Interviewer: The target is the SMC-Scp complex subunit ScpB from an Acidobacteriota bacterium: MVREAMMPFLEAALLTSRGPVTISGLIETLGEDAVTTAEVQATLEQIRDRLDTPEHGIRLEQVAGGWRYVTLPELDDSLRTFHGLAAKQRLSQAALEVLSIVAHRQPVTLPEVNFVRGANSTGVIRTLLDRGLIRLAGRKKVVGKPFLYRTTKEFLVHFGLDRIEELPEPEKTLEDENPEAD

The starting minibinder is: DPLRLRIENFAESFPDFVEDLAEIDLDSPEGRAEAAQFVEDFGGYAQIFLNRVRRELARQAAQ

The two are predicted to dock like this:
């Protein structure tokens, strides 16, 4: 594939991909002898800049080390209605608290999370593991050698972050529109 | 790709697991007991991963 077809290919690859697309993955298809990382980056930025006007309902974002199309947030309710979807699945207030602690203090142990919250977080940690938002990151070298937890790449995708450093400082920003089922 | 992300998520845990296991002194009874407990605990985590992968495979099959 030659350079003249790079823009159309990038747009099509972004449209048809299920998740963020890496520049290295794009180069593998385009040919390492045909394009450079800088050229692909510049073209992605051109696509992003072209879409960044009020006339477009989509944007291009860099997230979790890759690039993806997203829809404007203000269209979310209309798009859900169009597709007949239920409300977004949401984390409980307790889960958001624990997740925020892990995200800002990682690597962190369950006892350390419990200390910060003043509450038992065992079940919430299990839920976050089951959702893939956190992972094991070894054991802390103290008595008992408890597991350490970190956020995941899936966490970055879920919250629309490119890097963990983009996470806002800890504020008590919680969804509480629905009661927690348990 | 949700399946790819789940696999990568789990794969990121393996280097730490390998390093922690390699540091255990298997020549002592205390070390062997530690290793047994560590394997059981990581096994529980691995089961969570397998369930997540299984669910995603089922979801994609239903598309």
């Amino acid at each position: 594939m030659v350079r003249e077809a790079m823009m159309p290919f990038l747009e099509a690859a972004l449209l048809t991909s299920r998740g963020p697309v890496t520049i290295s993955g794009l180069i593998e298809t385009l040919g390492e002898d045909a394009v450079t990382t800088a050229e692909v980056q510049a073209t992605l930025e051109q696509i992003r800049d072209r879409l960044d006007t009020p006339e477009h309902g989509i944007r291009l974002e860099q997230v979790a080390g890759g690039w993806r199309y997203v829809t404007l947030p203000e269209l979310d309710d209309s798009l859900r209605t169009f597709h007949g979807l239920a409300a977004k699945q949401r984390l409980s207030q307790a889960a958001l608290e624990v997740l925020s602690i892990v995200a800002h203090r990682q690597p962190v142990t369950l006892p350390e999370v419990n200390f910060v919250r003043g509450a038992n977080s065992t079940g919430v940690i299990r839920t976050l593991l089951d959702r893939g938002l956190i992972r094991l990151a070894g054991r802390k070298k103290v008595v008992g050698k408890p597991f350490l937890y970190r956020t995941t790449k899936e966490f970055l995708v879920h919250f629309g972050l490119d890097r963990i450093e983009e996470l806002p400082e800890p504020e008590k920003t919680l969804e509480d529109e629905n009661p927690e089922a348990d | 790709d949700p399946l790819r992300l789940r696999i990568e998520n789990f794969a990121e845990s393996f280097p730490d697991f390998v390093e922690d296991l390699a540091e255990i002194d298997l020549d002592s009874p205390e070390g062997r007991a530690e290793a047994a407990q560590f394997v059981e605990d990581f096994g529980g985590y691995a089961q969570i991963f397998l369930n997540r992968v299984r669910r995603e495979l089922a979801r994609q099959a239903a598309q």

Designer: All structures and binding effects here are model predictions, so experiments might show something different.

Interviewer: The first variant combines N9E, Y45F and R52W. The binder's N9 and R52 hydrogen-bond to the target backbone at G132 and D130, respectively. On the target, N9 also touches T152, R52 pairs with E154, and Y45 rests against L129, R135 and L136. What happens?

Designer: The modelled interaction gets much weaker, with no reliable placement for the binder. Lost polar contacts may contribute, but the three mutations can't be judged separately here.

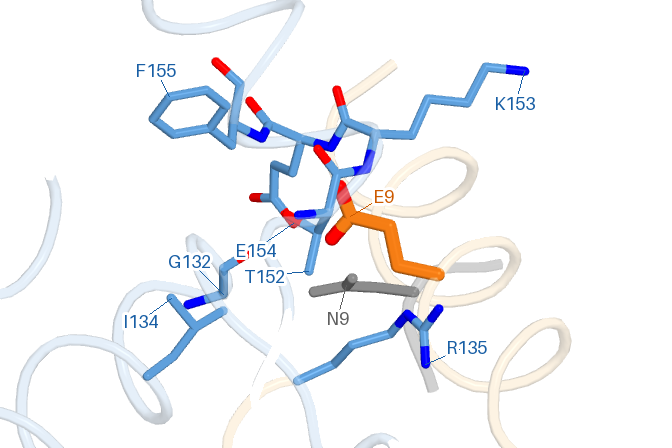
N9E, with the variant overlaid on the earlier pose near target G132, T152 and E154; the old side chain is gray, the new one orange and the target's residues blue. In every panel, a dashed line is a polar contact in that particular model; the text follows the consensus of the predictions, so the two can differ.

Interviewer: The binder's D20, in the first helix, lies against target R139 and hydrogen-bonds to its backbone. What does D20Y do?

Designer: Predicted affinity decreases sharply, and the docking becomes uncertain. A bulky, neutral ring probably can't replace a short carboxylate that accepts a backbone hydrogen bond.

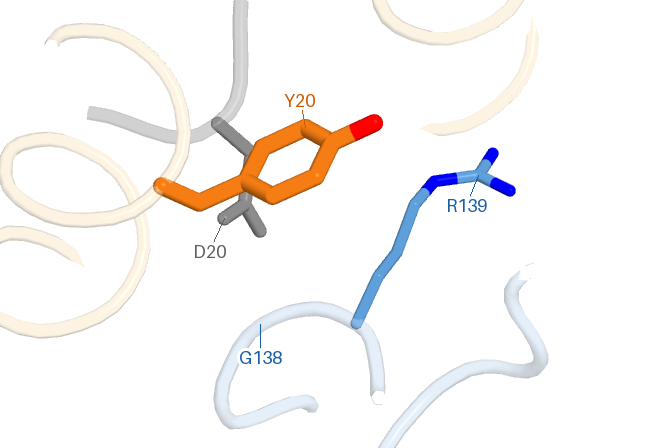
D20Y beside target G138 and R139.

Interviewer: In the same helix, S13 hydrogen-bonds to the backbone of target L136. How does S13R fare?

Designer: It comes out far behind in the prediction, without a dependable pose. Serine reaches that strand with a very short side chain, so arginine may simply lack room.

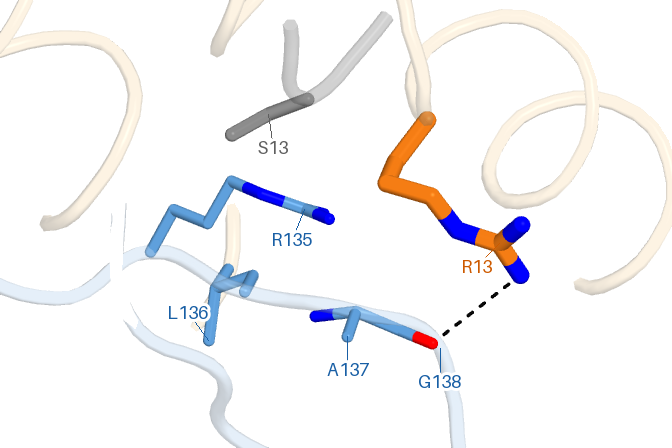
S13R with target residues R135 through G138.

Interviewer: F38, in the binder's second helix, sits against target R139 and F147. What about F38Y?

Designer: The modelled interface improves, and this variant becomes the parent sequence. Tyrosine keeps both partners, while binder D16 loses contact with target G138. A hydroxyl might suit a site bordered by arginine, but no new hydrogen bond appears to explain the gain.

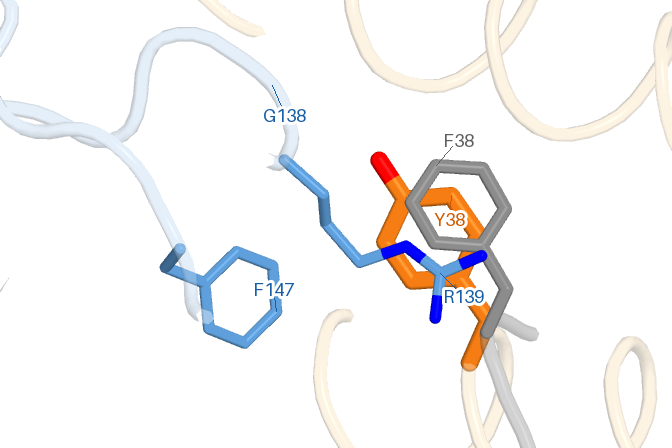
F38Y next to target R139 and F147.

Interviewer: E40, also in the second helix, has no lasting contact with the target. Does E40R matter?

Designer: Computed binding is essentially unchanged, so the mutation isn't kept. Arginine finds no steady partner either, which probably explains why the charge reversal is tolerated. Elsewhere, binder D16 loses a salt bridge to target R135.

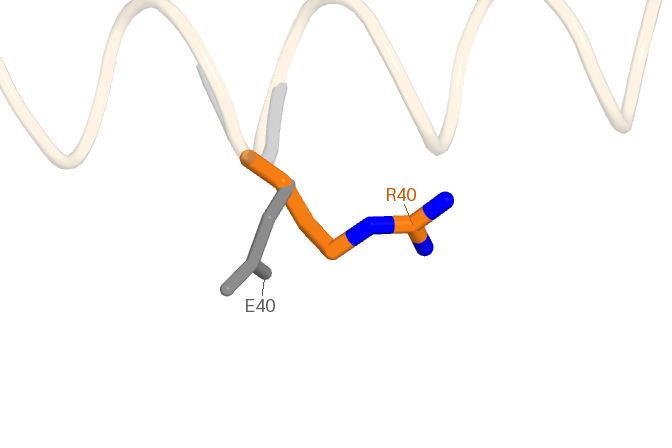
E40R, with the old binder overlaid on the new pose and no target residue near enough to draw.

Interviewer: Back to binder S13 and its hydrogen bond to the backbone of target L136. What does S13D give?

Designer: Computed binding goes down steeply, and no convincing pose emerges. Aspartate is much smaller than arginine and oppositely charged, yet both are poorly tolerated. That suggests the site needs serine's compact hydroxyl, which can donate a hydrogen bond as well as accept one.

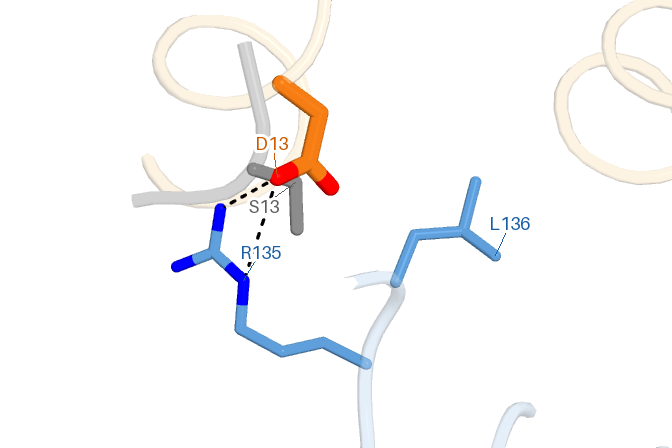
S13D near target R135 and L136.

Interviewer: Binder R6 now hydrogen-bonds to the target backbone at D130 and R131, leans on R131 and G132, and forms a salt bridge with E154. What follows from R6I?

Designer: Predicted affinity increases, and the mutation joins F38Y in the parent sequence. Isoleucine only grazes target E154, but binder R52 gains a salt bridge to that residue, and binder E12 gains a backbone hydrogen bond with target R135. Perhaps the two arginines were competing for one acidic patch, and removing one lets the other settle.

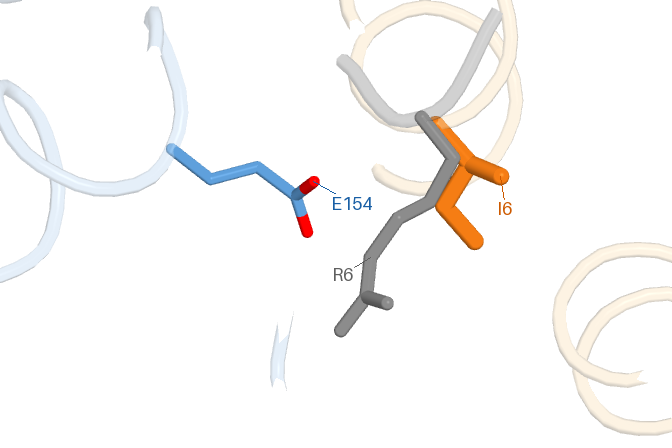
R6I near target E154, with the old binder overlaid on the new pose.

Interviewer: E23, late in the binder's first helix, makes a salt bridge with target K141. And E23Q?

Designer: The prediction puts it level with the parent sequence, which stays. Glutamine hydrogen-bonds to the same lysine, so a neutral polar contact seems sufficient. Binder E12 loses its backbone hydrogen bond with target R135 at no evident cost.

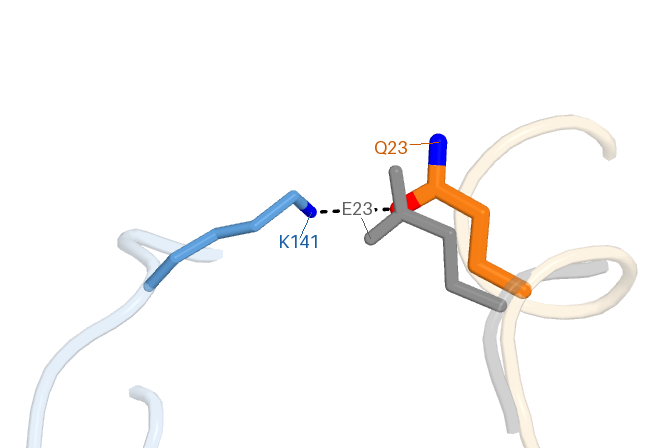
E23Q beside target K141.

Interviewer: I24, in the binder's loop, just brushes target R139. What comes of I24V?

Designer: Predicted affinity holds steady, and isoleucine is retained. Valine has no consistent target contact, but there was probably little to lose. Binder D16 gains contact with target G138, while its salt bridge and binder E12's backbone bond to target R135 both disappear.

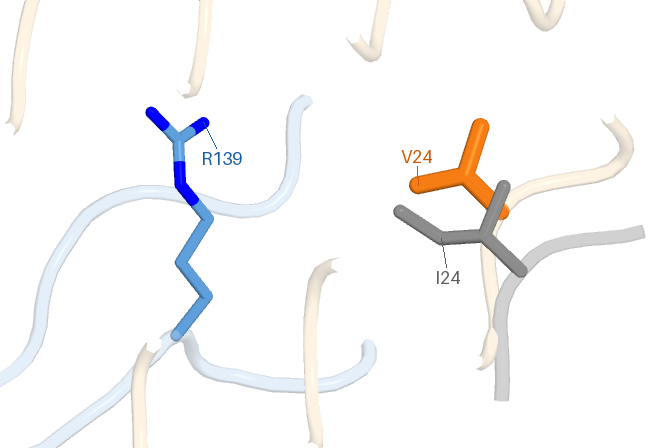
I24V near target R139.

Interviewer: The binder's I48, in the second helix, nestles against target L129 and D130. How does I48V compare?

Designer: The modelled interaction is about as strong as before, and the parent sequence stands. Valine only skims those residues, while binder N9 picks up contact with target E154. The extra carbon of isoleucine apparently contributes little.

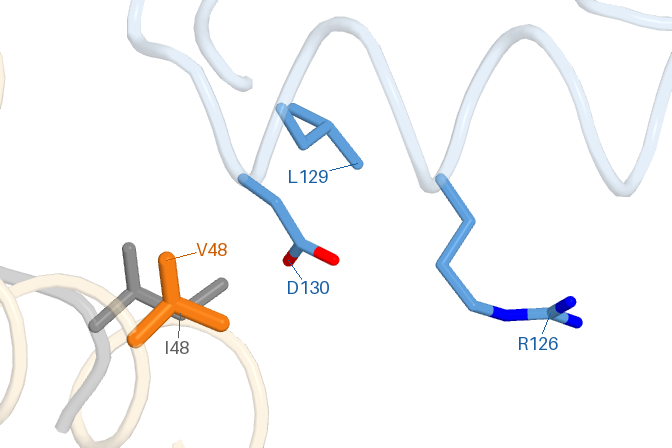
I48V with target R126, L129 and D130.

Interviewer: Next come D20T, E40R and Q63R together. Binder D20 bonds to the backbone of target R139 and now pairs with K141, whereas E40 and the terminal Q63 have no regular partners. The result?

Designer: The modelled interface deteriorates badly. T20 touches target R139 but makes neither polar contact, R40 stays unengaged, and R63 brings its positive charge up against target R18. E40R alone was neutral, so I suspect the lost aspartate, consistent with D20Y, or the repulsion. This variant can't distinguish them.

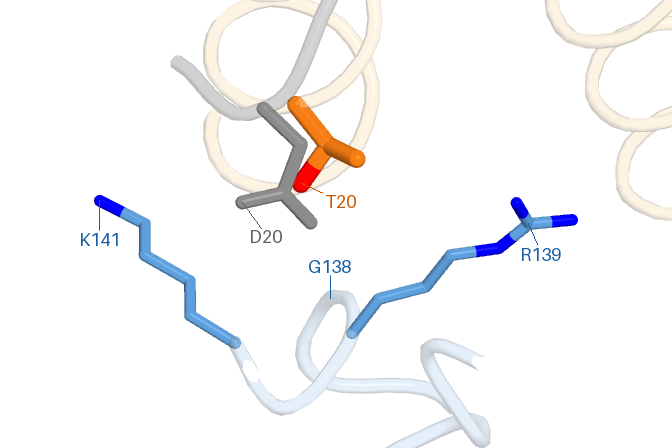
D20T with target G138, R139 and K141.

Interviewer: E8, early in the binder's first helix, forms a salt bridge with target K153. What does E8Y change?

Designer: Computed binding hardly moves, and glutamate stays. Tyrosine lies against the lysine instead, so contact along its hydrocarbon chain may compensate for the lost charge pair.

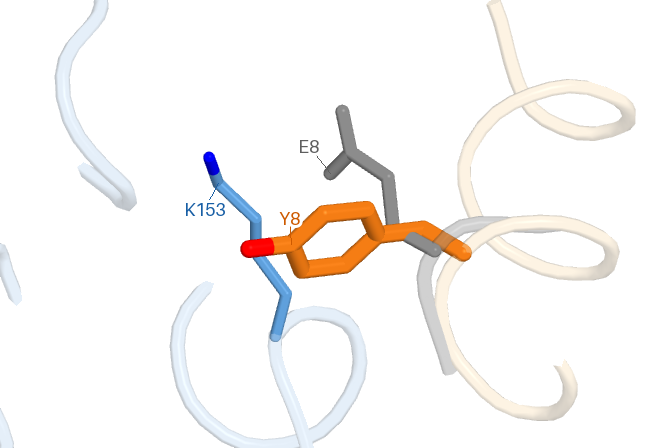
E8Y beside target K153.

Interviewer: With R6I in the parent sequence, binder S13 still bonds to the backbone of target L136. How does S13D do in this background?

Designer: Again the variant falls far behind in the prediction and has no trustworthy pose. The apparent need for serine persists after the change at position 6.

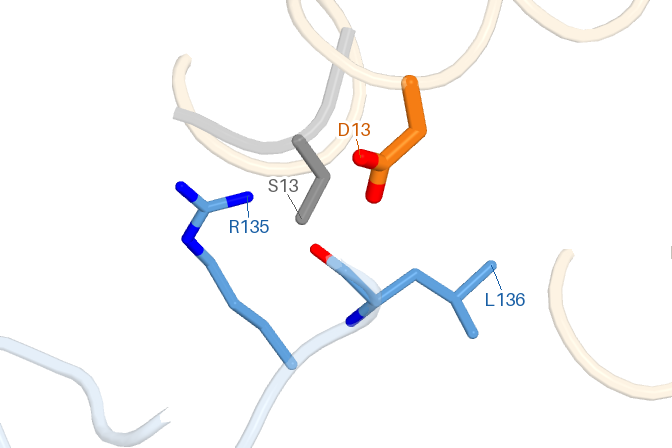
S13D alongside target R135 and L136.

Interviewer: Binder D16 pairs with target R135 and touches A137. What happens with D16P, inside the first helix?

Designer: There is no appreciable change in predicted affinity, and it isn't adopted. Proline keeps the contact with target A137 and gives up the salt bridge, which therefore looks dispensable. Proline often disrupts helices, but binder residue 15 is already one, so this stretch may be irregular anyway.

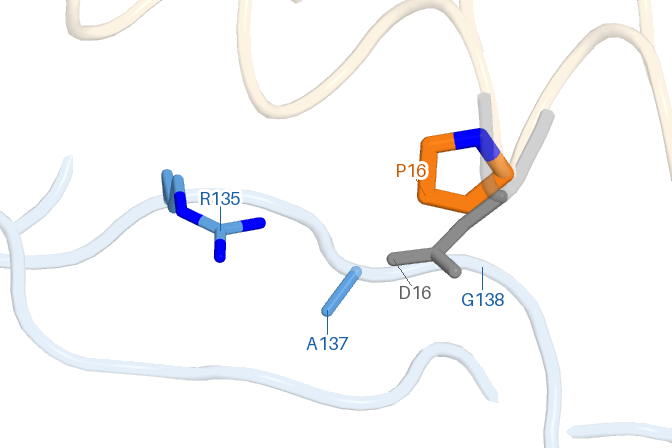
D16P with target R135, A137 and G138.

Interviewer: What about N9E alone? Binder N9 currently hydrogen-bonds to target E154 and the backbone of G132, and touches T152.

Designer: Computed binding goes down a long way. Glutamate touches target R135 and T152 but makes neither hydrogen bond. Binder L5 and R52 also lose their contacts with target E154, and binder E12 loses its backbone bond with R135. The likely problem is replacing a hydrogen-bond donor with a negative charge beside E154. That could also have contributed in the first variant.

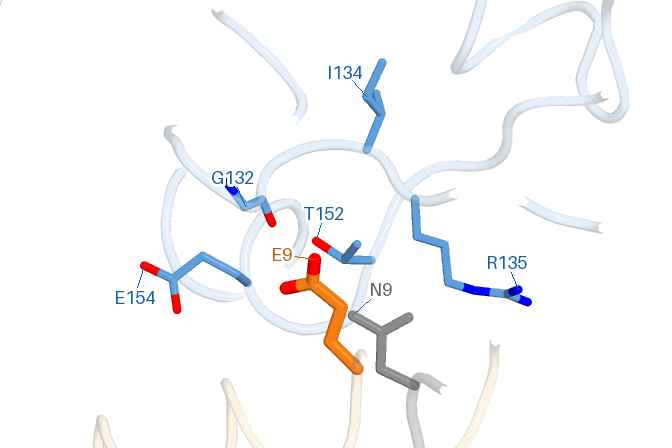
N9E among target G132, R135, T152 and E154.

Interviewer: Another variant carries E8D, D16F and R52H. Binder E8 pairs with target K153, and D16 pairs with R135 and touches A137. Binder R52 holds target E154 and the backbone of D130. Where does it land?

Designer: The modelled interaction gets far weaker. D8 scarcely reaches target K153, F16 lies on A137 and G138, and H52 makes only glancing contact with R131, G132 and E154. Binder N9 and E12 lose their backbone bonds with the target, while binder Q63 meets target R18. Positions 8 and 16 tolerated other substitutions, so losing arginine's reach and charge at 52 is a plausible cause, though it isn't isolated.

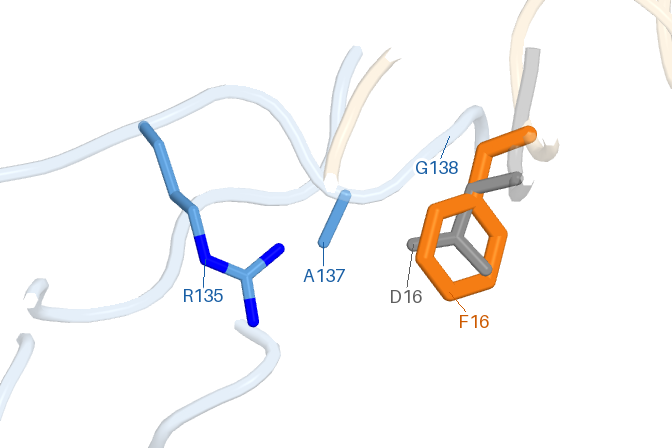
D16F with target R135, A137 and G138.

Interviewer: Now take P15D, E40R and R59K. None of these binder residues has a persistent target contact in the parent sequence. What is the effect?

Designer: This variant comes out ahead in the prediction, and all three mutations are kept. The new side chains make no steady target contacts either, and binder N9 and E12 lose their backbone bonds with target G132 and R135, so contacts don't explain the gain. Replacing proline might regularize the first helix, but no single mutation can be credited.

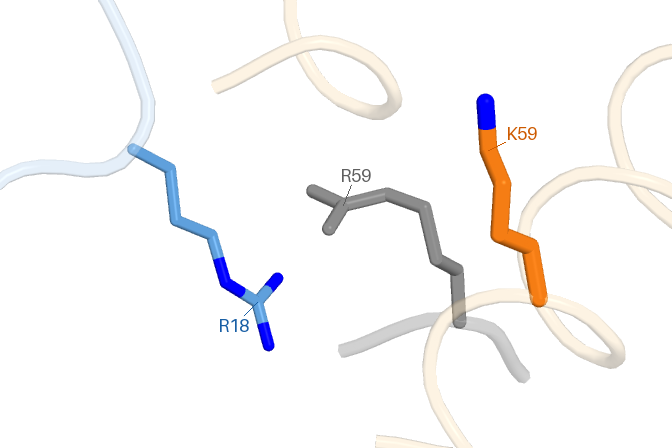
R59K with target R18.

Interviewer: Which design is best overall?

Designer: That last variant, which carries R6I, P15D, F38Y, E40R and R59K. It has a confidently modelled interface and much higher predicted affinity than the start.

Its sequence is: DPLRLIIENFAESFDDFVEDLAEIDLDSPEGRAEAAQYVRDFGGYAQIFLNRVRRELAKQAAQ

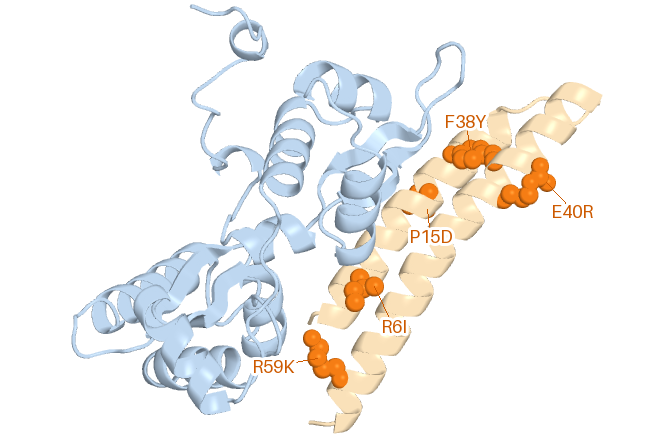
The final complex, with the target pale blue, the binder pale orange and side chains that differ from the start as orange spheres.

Interviewer: So what does this target want from a binder?

Designer: The predictions favor short polar side chains along the first helix: serine at 13 for the backbone of target L136, aspartate at 20 for the backbone of R139, and asparagine at 9 for E154. At 6 they prefer isoleucine to arginine, perhaps because that leaves target E154 to binder R52, which also bonds to the backbone of D130.

The second helix supplies an aromatic face, with tyrosine preferred to phenylalanine at 38, against target R139 and F147. Binder F42 and Y45 cover target L136, and binder E12 and E34 pair with target R135, R139 and K145, although none of those four positions is tested alone. Binder positions 8, 16, 23, 24, 40 and 48 tolerate the single substitutions tried.

The predictions argue against arginine or aspartate at 13, tyrosine at 20 and glutamate at 9. With less certainty, since the evidence comes from combined mutations, they also discourage threonine at 20, replacing R52, and adding positive charge beside target R18.